# Side-chain changes in a nanobody directed at a bacterial archease

A surface that mixes nonpolar side chains, exposed backbone and clustered charges poses a chemical problem: a binder must cover the greasy parts while replacing the water it strips from the polar ones. The site considered here, on a bacterial archease domain-containing protein, has all three features, spread over helices, strands and loops. Nothing is measured: the structures are computed, and every effect on binding reflects how a structure prediction model rates the interface.

Target sequence: MKPRGYRLLPHTADIRLEVRGQDLAGLFATSVTSLFSLLTDRRRVRAAETRTLEVSGRDLEDRLFLLLREALLLFTVDRFLVRSARGKMNRSGVRVEVRGEAFDASRHHAFREIKAVTAHGMVVERIPGGFAARYVIDV

Starting nanobody (VHH): QVQLQESGGGLVQAGGSLRLSCAASGNVSSIRLMGWYRQAPGKEREFVAGIIDEVIIYADSVKGRFTISRDNAKNTVYLQMNSLKPEDTAVYYCAATLSDTLETYWGQGTQVTVSS

Predicted starting complex, target first:
Amino acid sequence: MKPRGYRLLPHTADIRLEVRGQDLAGLFATSVTSLFSLLTDRRRVRAAETRTLEVSGRDLEDRLFLLLREALLLFTVDRFLVRSARGKMNRSGVRVEVRGEAFDASRHHAFREIKAVTAHGMVVERIPGGFAARYVIDV
Amino acid sequence: QVQLQESGGGLVQAGGSLRLSCAASGNVSSIRLMGWYRQAPGKEREFVAGIIDEVIIYADSVKGRFTISRDNAKNTVYLQMNSLKPEDTAVYYCAATLSDTLETYWGQGTQVTVSS
């Protein structure tokens, strides 16, 4: 039986996201956790294990895309759910440390399938108070 | 149990702006999603914008014109509606989904009417 609340979010069309952070490291970390907020109830994910995602890219959008693609693989390949994340920017890339645990059907519910993150139209920009990223995921 | 109170609706000319507010009370610590839906006469209720955890989501029909924000201290979400069109005329409902039961609570709705 599917929980009724899941039907209020779009689940047959691309999901257009906006995430914000006070600095770029925070923005990238939040972008990673945002995927898992759409996949599951992150409040029920224990911060038991640490994984590291590290990517290089030519610009901020390229780095964000590559990071999110690696983050999606944590679930689709490794069945790992992210509770929290912390990021660090460097000259040509970004490193994000995530904490979480393996998917456990007795404790976790996957709300939807995420098929891909779309690179086209992805934007990272400065806003009052920090940075914002806007992008689309395919569900 | 959660109670939702909308405010800010009204009559506005096309091209104008309105700001909707939705204050949550009761068991607010369990709220996972807060957002806005709308229903025009004879149509199905449709998603407008929402916040789940730290992520903001918009329907394509309002992209670039509407902005959702949240004041966590007041347990209130806002919908800033700019460049309004007659097609935006609807009853706007605030909704909140609880993390534990995934039950959804609705406000009473607030009428937005955009005249040409």

Numbering is sequential along each chain and follows no antibody scheme. All changes are in the binder, and each mutant is compared with the parent, the best design up to that point.

## CDR1 beside target F111

R32W, in CDR1, is predicted to be helpful. The arginine hydrogen-bonds to the backbone of target S37 and T40 and lies against D41 and F111. Tryptophan keeps the S37 bond and the F111 contact, gives up T40 and D41, and reaches target L38. A broad ring that also donates a hydrogen bond plausibly suits this partly nonpolar patch, although contacts elsewhere shift too. This mutant becomes the parent.

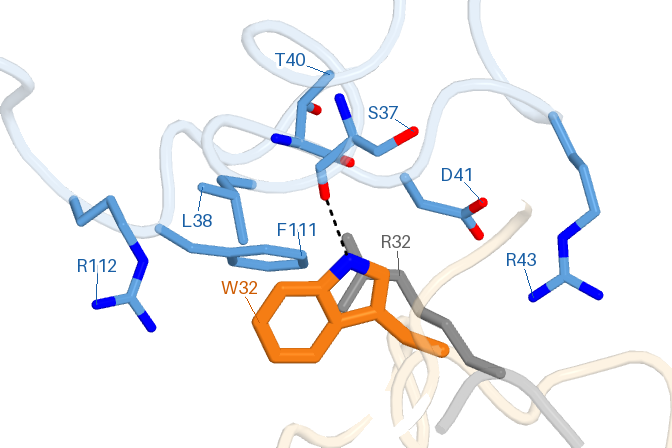
R32W near target S37, L38 and F111, with the old side chain in gray, the new one in orange and target residues in blue. These views use one predicted model apiece and draw its polar contacts as dashes; the description keeps to bonds found in a majority of the models.

Combining W32R and L33F in CDR1 with I57F in CDR2 sharply reduces predicted binding. In the parent, binder L33 touches target L8, and binder I57 meets target P10, I15 and L17. The mutant cannot be placed reliably, so its contacts are unknown. Since the starting design accommodates R32, crowding by one or both phenylalanines is a reasonable suspicion. The parent is kept.

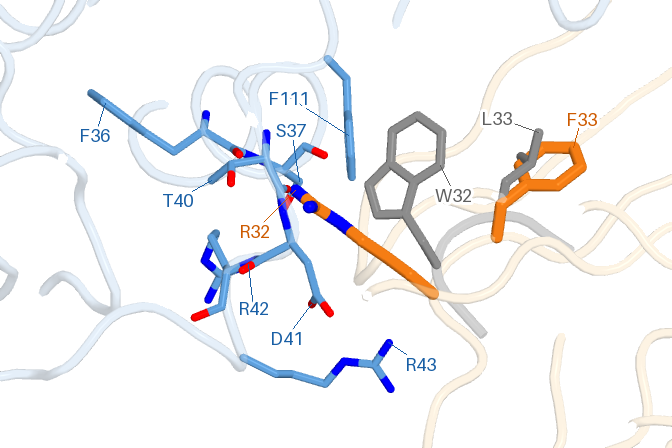
W32R and L33F, superimposed on the parent's pose, near target S37, D41 and F111.

## CDR2 beside target S37

The predicted effect of D53N is strongly negative, and the change is dropped. Binder D53 hydrogen-bonds to S37 on the target helix and forms a salt bridge with target R42. Asparagine is nearly the same size but neutral, and no dependable binding mode emerges with it. This suggests that the negative charge matters here.

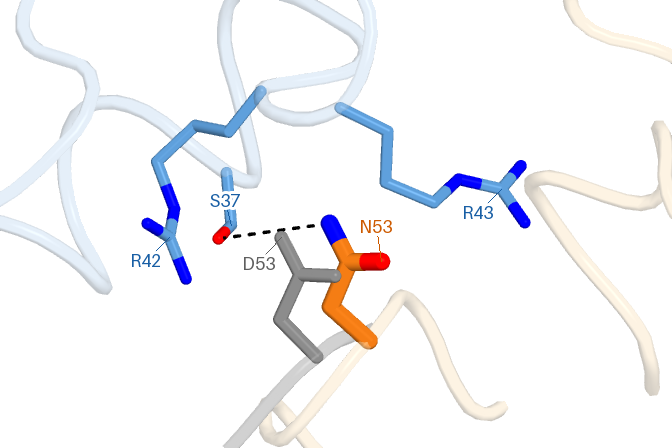
D53N with target S37, R42 and R43.

I52H, one position earlier, is expected to hurt badly and is also discarded. The isoleucine rests against target S37, whereas the histidine mutant has no well-defined position on the target. A polar, flat ring may be a poor substitute for an aliphatic side chain this close to the helix.

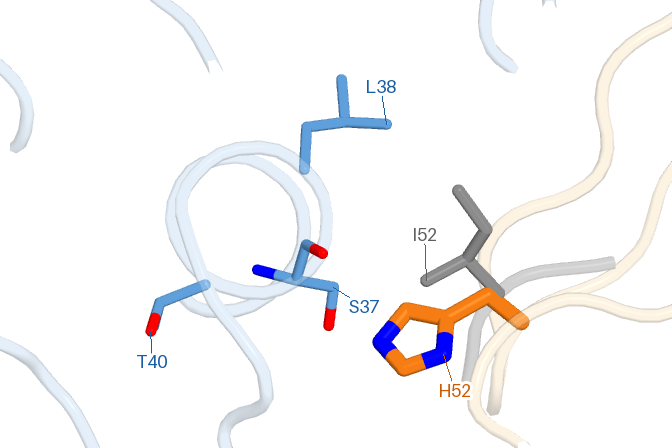
I52H, superimposed on the parent's pose, with target S37, L38 and T40.

## The charged rim and the groove between helix and strand

The CDR3 mutant S99N/D100E/E103R is far inferior by the score. In the parent, binder S99 hydrogen-bonds to target D41, D100 grazes target R44 and H109, and E103 lies against target K2. The changes lengthen two side chains and reverse a charge next to that lysine. Any of them could be responsible, and the mutant's placement is too uncertain to say which. None is retained.

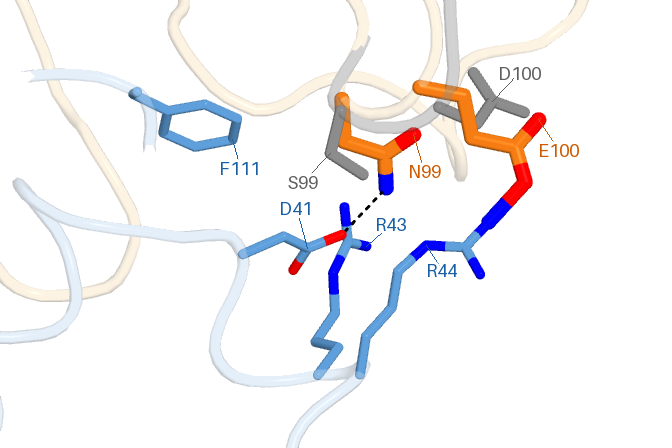
S99N and D100E near target D41, R43 and R44.

S30H and I31Y in CDR1, made together with I52Y in CDR2, are predicted to be very harmful. Binder S30 only brushes target R43, I31 makes a backbone hydrogen bond to it, and I52 sits against target S37. With rings at these positions, no trustworthy complex is obtained. I52Y is a suspect given the histidine result, but it is not isolated. The parent stands.

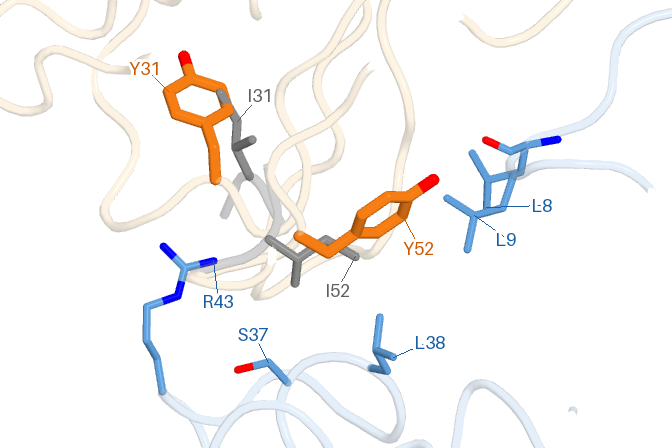
I52Y and I31Y, superimposed on the parent's pose, near target S37, L38 and R43.

Predicted binding is reduced by V55I in CDR2, which is not adopted. The valine spans the groove between L17 on the target strand and S34 on the helix. Isoleucine keeps S34 and gains L38 but loses L17, and a framework contact between binder E44 and target G5 also disappears. The larger side chain seems to favor the helix at the expense of the strand.

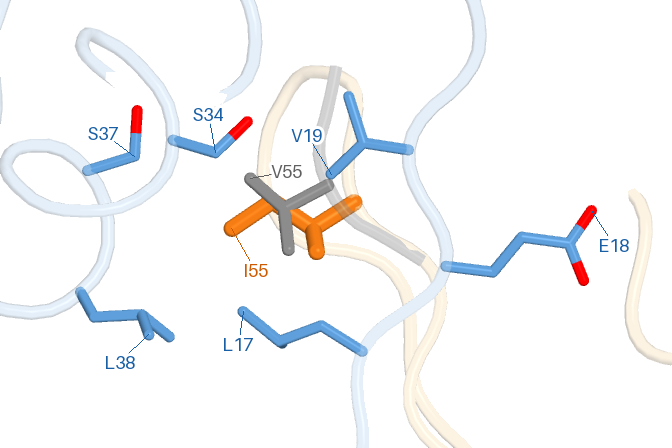
V55I among target L17, V19, S34 and L38.

For I31R in CDR1, the predicted effect is large and negative. The parent's I31 makes a backbone hydrogen bond to target R43, which arginine could in principle preserve, yet the mutant finds no convincing placement. Repulsion from target R42, R43 and R44 is a plausible cause. Isoleucine stays.

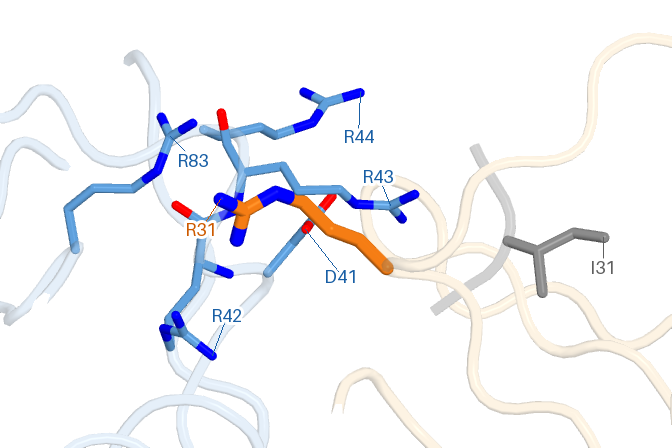
I31R, superimposed on the parent's pose, beside target R42, R43 and R44.

## The edge of the target strand

I56L in CDR2 is expected to help. Both residues pair backbone to backbone with target E18, but leucine adds side-chain contact with E18 and R20. Moving the branch point outward may let it lie along the nonpolar stems of these charged residues. The framework contacts also rearrange, with binder Y37 gaining a hydrogen bond to the backbone of target R7. The mutant replaces the parent.

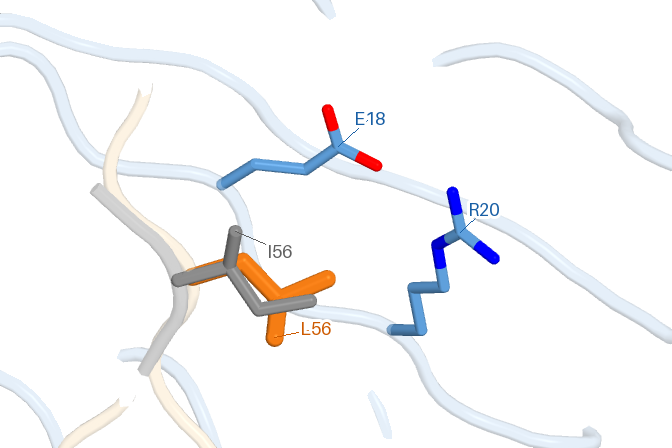
I56L beside target E18 and R20.

With S30G, I57L and L102M, spread across CDR1, CDR2 and CDR3, predicted binding is improved. Binder I57 touches only target L17 in the parent, while L57 reaches L9, I15, L17 and L38. Nearby, binder Y58 gains backbone pairing with target R16. G30 skims target R43 as the serine does, and M102 keeps target F111 but loses P3. Fuller nonpolar packing at 57 is an attractive explanation, though no change can be credited alone. All three enter the parent.

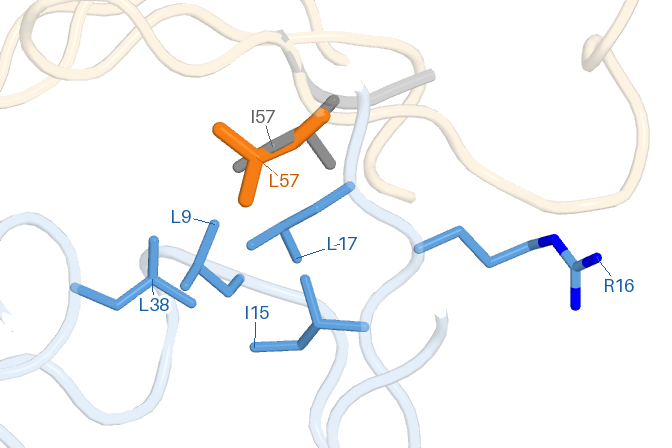
I57L among target L9, I15, L17 and L38.

## CDR2 and CDR1 along the helix and strand

I52N is much inferior to the parent by the score and is set aside. Asparagine trades the isoleucine's packing against target S37 and L38 for a hydrogen bond to S37. Meanwhile, binder D53 loses both its own S37 bond and its salt bridge with target R42, and new contacts from binder E54 and S99 evidently do not compensate. As with histidine, a polar group seems unwelcome at 52, where isoleucine may help position D53.

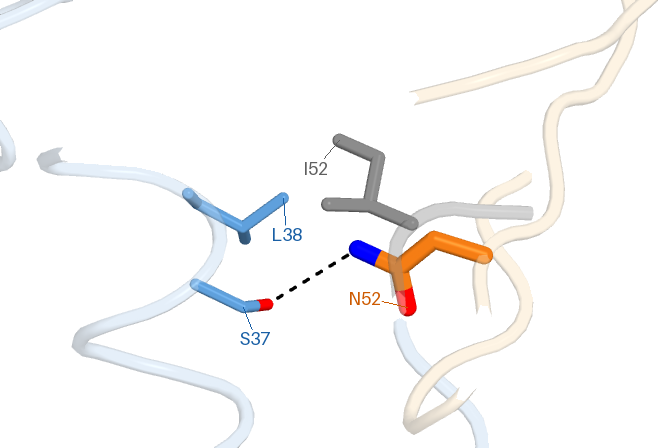
I52N with target S37 and L38.

Together, G30W in CDR1 and E54Q and L57Y in CDR2 are predicted to do substantial harm. They put a large ring beside target R43, neutralize a glutamate that bonds to target T33 and R42, and introduce a bulky, hydroxyl-bearing ring among target L9, I15, L17 and L38. The resulting complex is too uncertain to separate crowding from loss of charge. The parent is unchanged.

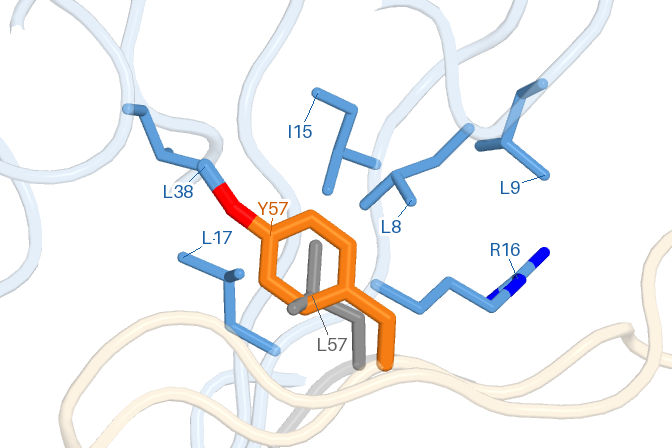
L57Y near target L9, I15, L17 and L38.

V55F is expected to hurt considerably, so valine remains. The parent's V55 touches target L17, V19 and S34. Phenylalanine keeps L17 and S34, loses V19 and adds S37 and L38, while binder I52 and L57 lose touch with L38. The ring may be too large or rigid for the groove, but the contacts alone do not account for so steep a drop.

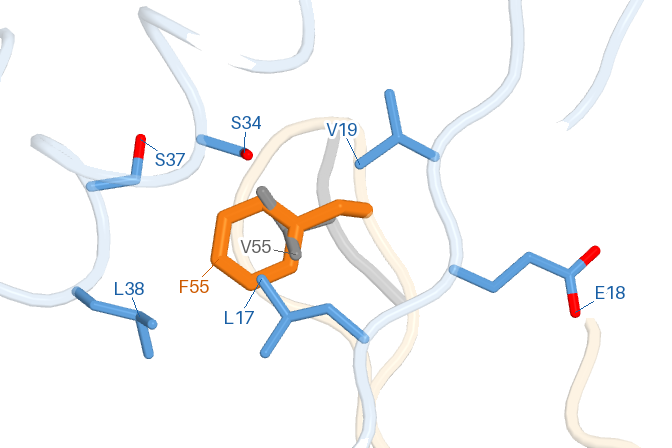
V55F among target L17, V19, S34, S37 and L38.

Y58M in CDR2 has a negative predicted effect and is not kept. Tyrosine and methionine pair equally through the backbone with target R16, and the only contact lost is between binder L57 and target L38. This explains little. Tyrosine may support the local strand geometry better than flexible methionine.

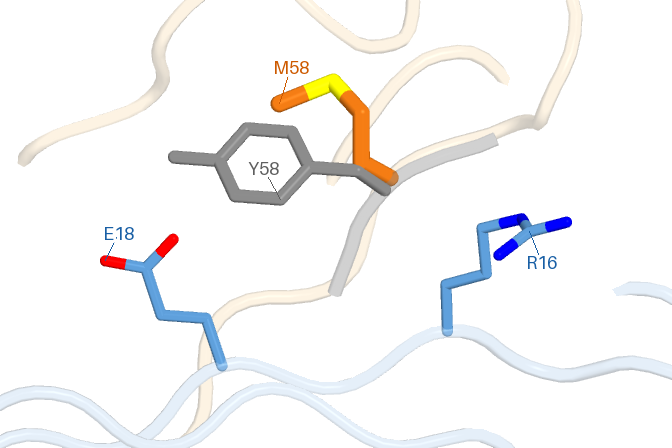
Y58M beside target R16 and E18.

W32Y in CDR1 leaves predicted binding essentially unchanged. Tyrosine keeps the contact with target F111 and the hydrogen bond to the S37 backbone. It gives up tryptophan's packing against target L8 and L38 but adds hydrogen bonds to R112 and the L38 backbone. Polar gains appear to offset nonpolar losses, and with no clear advantage the parent retains W32.

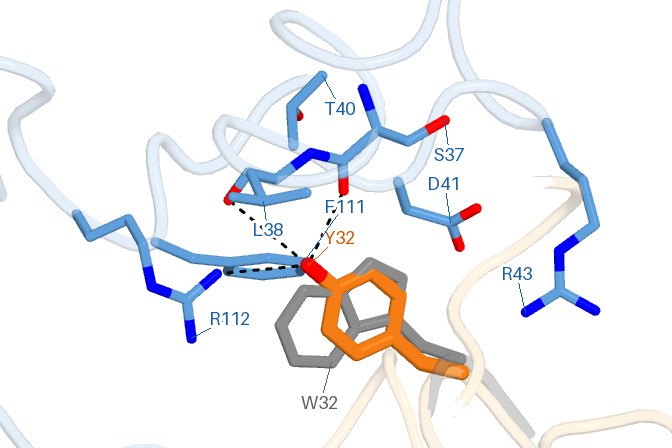
W32Y near target S37, L38, F111 and R112.

V55L in CDR2 is predicted to be helpful and is adopted. Leucine gives up the valine's contact with target V19 and gains L38 while holding L17 and S34. It thus bridges strand and helix, which isoleucine does not do in an earlier parent, and avoids the bulk of phenylalanine. Binder D60 also gains backbone pairing with target D14. Binder E54 loses its bond to target T33, and binder I52 and L57 again lose L38, so those L38 losses are unlikely to explain the V55F result by themselves.

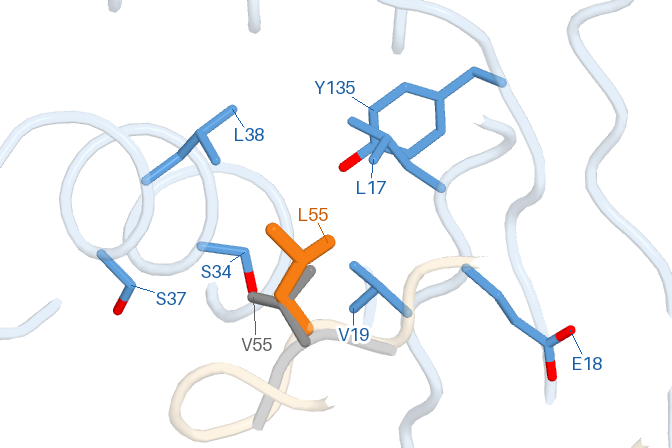
V55L among target L17, V19, S34 and L38.

## The assembled interface

The V55L mutant is the best design overall, carrying S30G, R32W, V55L, I56L, I57L and L102M. Its modelled interface is confident, and its predicted binding is greatly improved over the starting nanobody.

Final sequence: QVQLQESGGGLVQAGGSLRLSCAASGNVSGIWLMGWYRQAPGKEREFVAGIIDELLLYADSVKGRFTISRDNAKNTVYLQMNSLKPEDTAVYYCAATLSDTMETYWGQGTQVTVSS

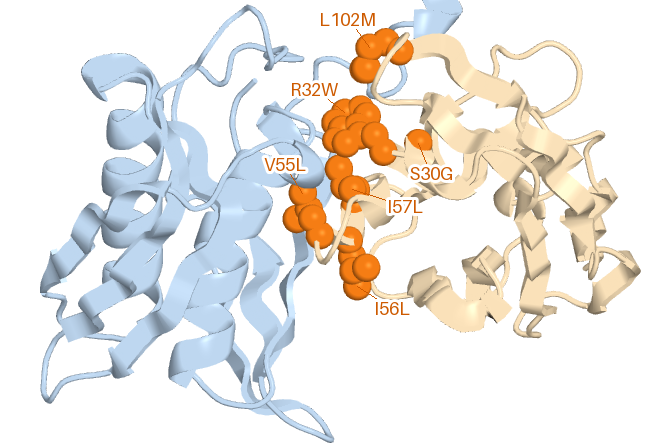
The final complex, with the target in pale blue, the binder in pale orange and the side chains that differ from the start as orange spheres.

## What this target wants from a binder

The predictions favor a CDR2 that pairs with the target strand, through binder 56 and 58, while filling the groove beside the helix with aliphatic side chains. Leucine is preferred at 55 and 56, isoleucine at 52, and tyrosine over methionine at 58. Leucine also appears to suit 57, although it is tested only alongside other changes.

At 32, they favor an aromatic hydrogen-bond donor, tryptophan or tyrosine, that can contact target F111 and bond to the S37 backbone. They also favor aspartate at 53, facing target S37 and R42. Binder E54 shares that arginine, and L33, Y37 and F47 cover the target's L8–P10 loop, but their individual contributions are not isolated.

The predictions argue against neutralizing D53, placing a polar residue at 52, adding positive charge at 31 beside the target's arginines, or using isoleucine or phenylalanine at 55. Aromatic rings at 57 occur only in combined mutants with much reduced predicted binding, which makes them suspect without establishing them as the cause.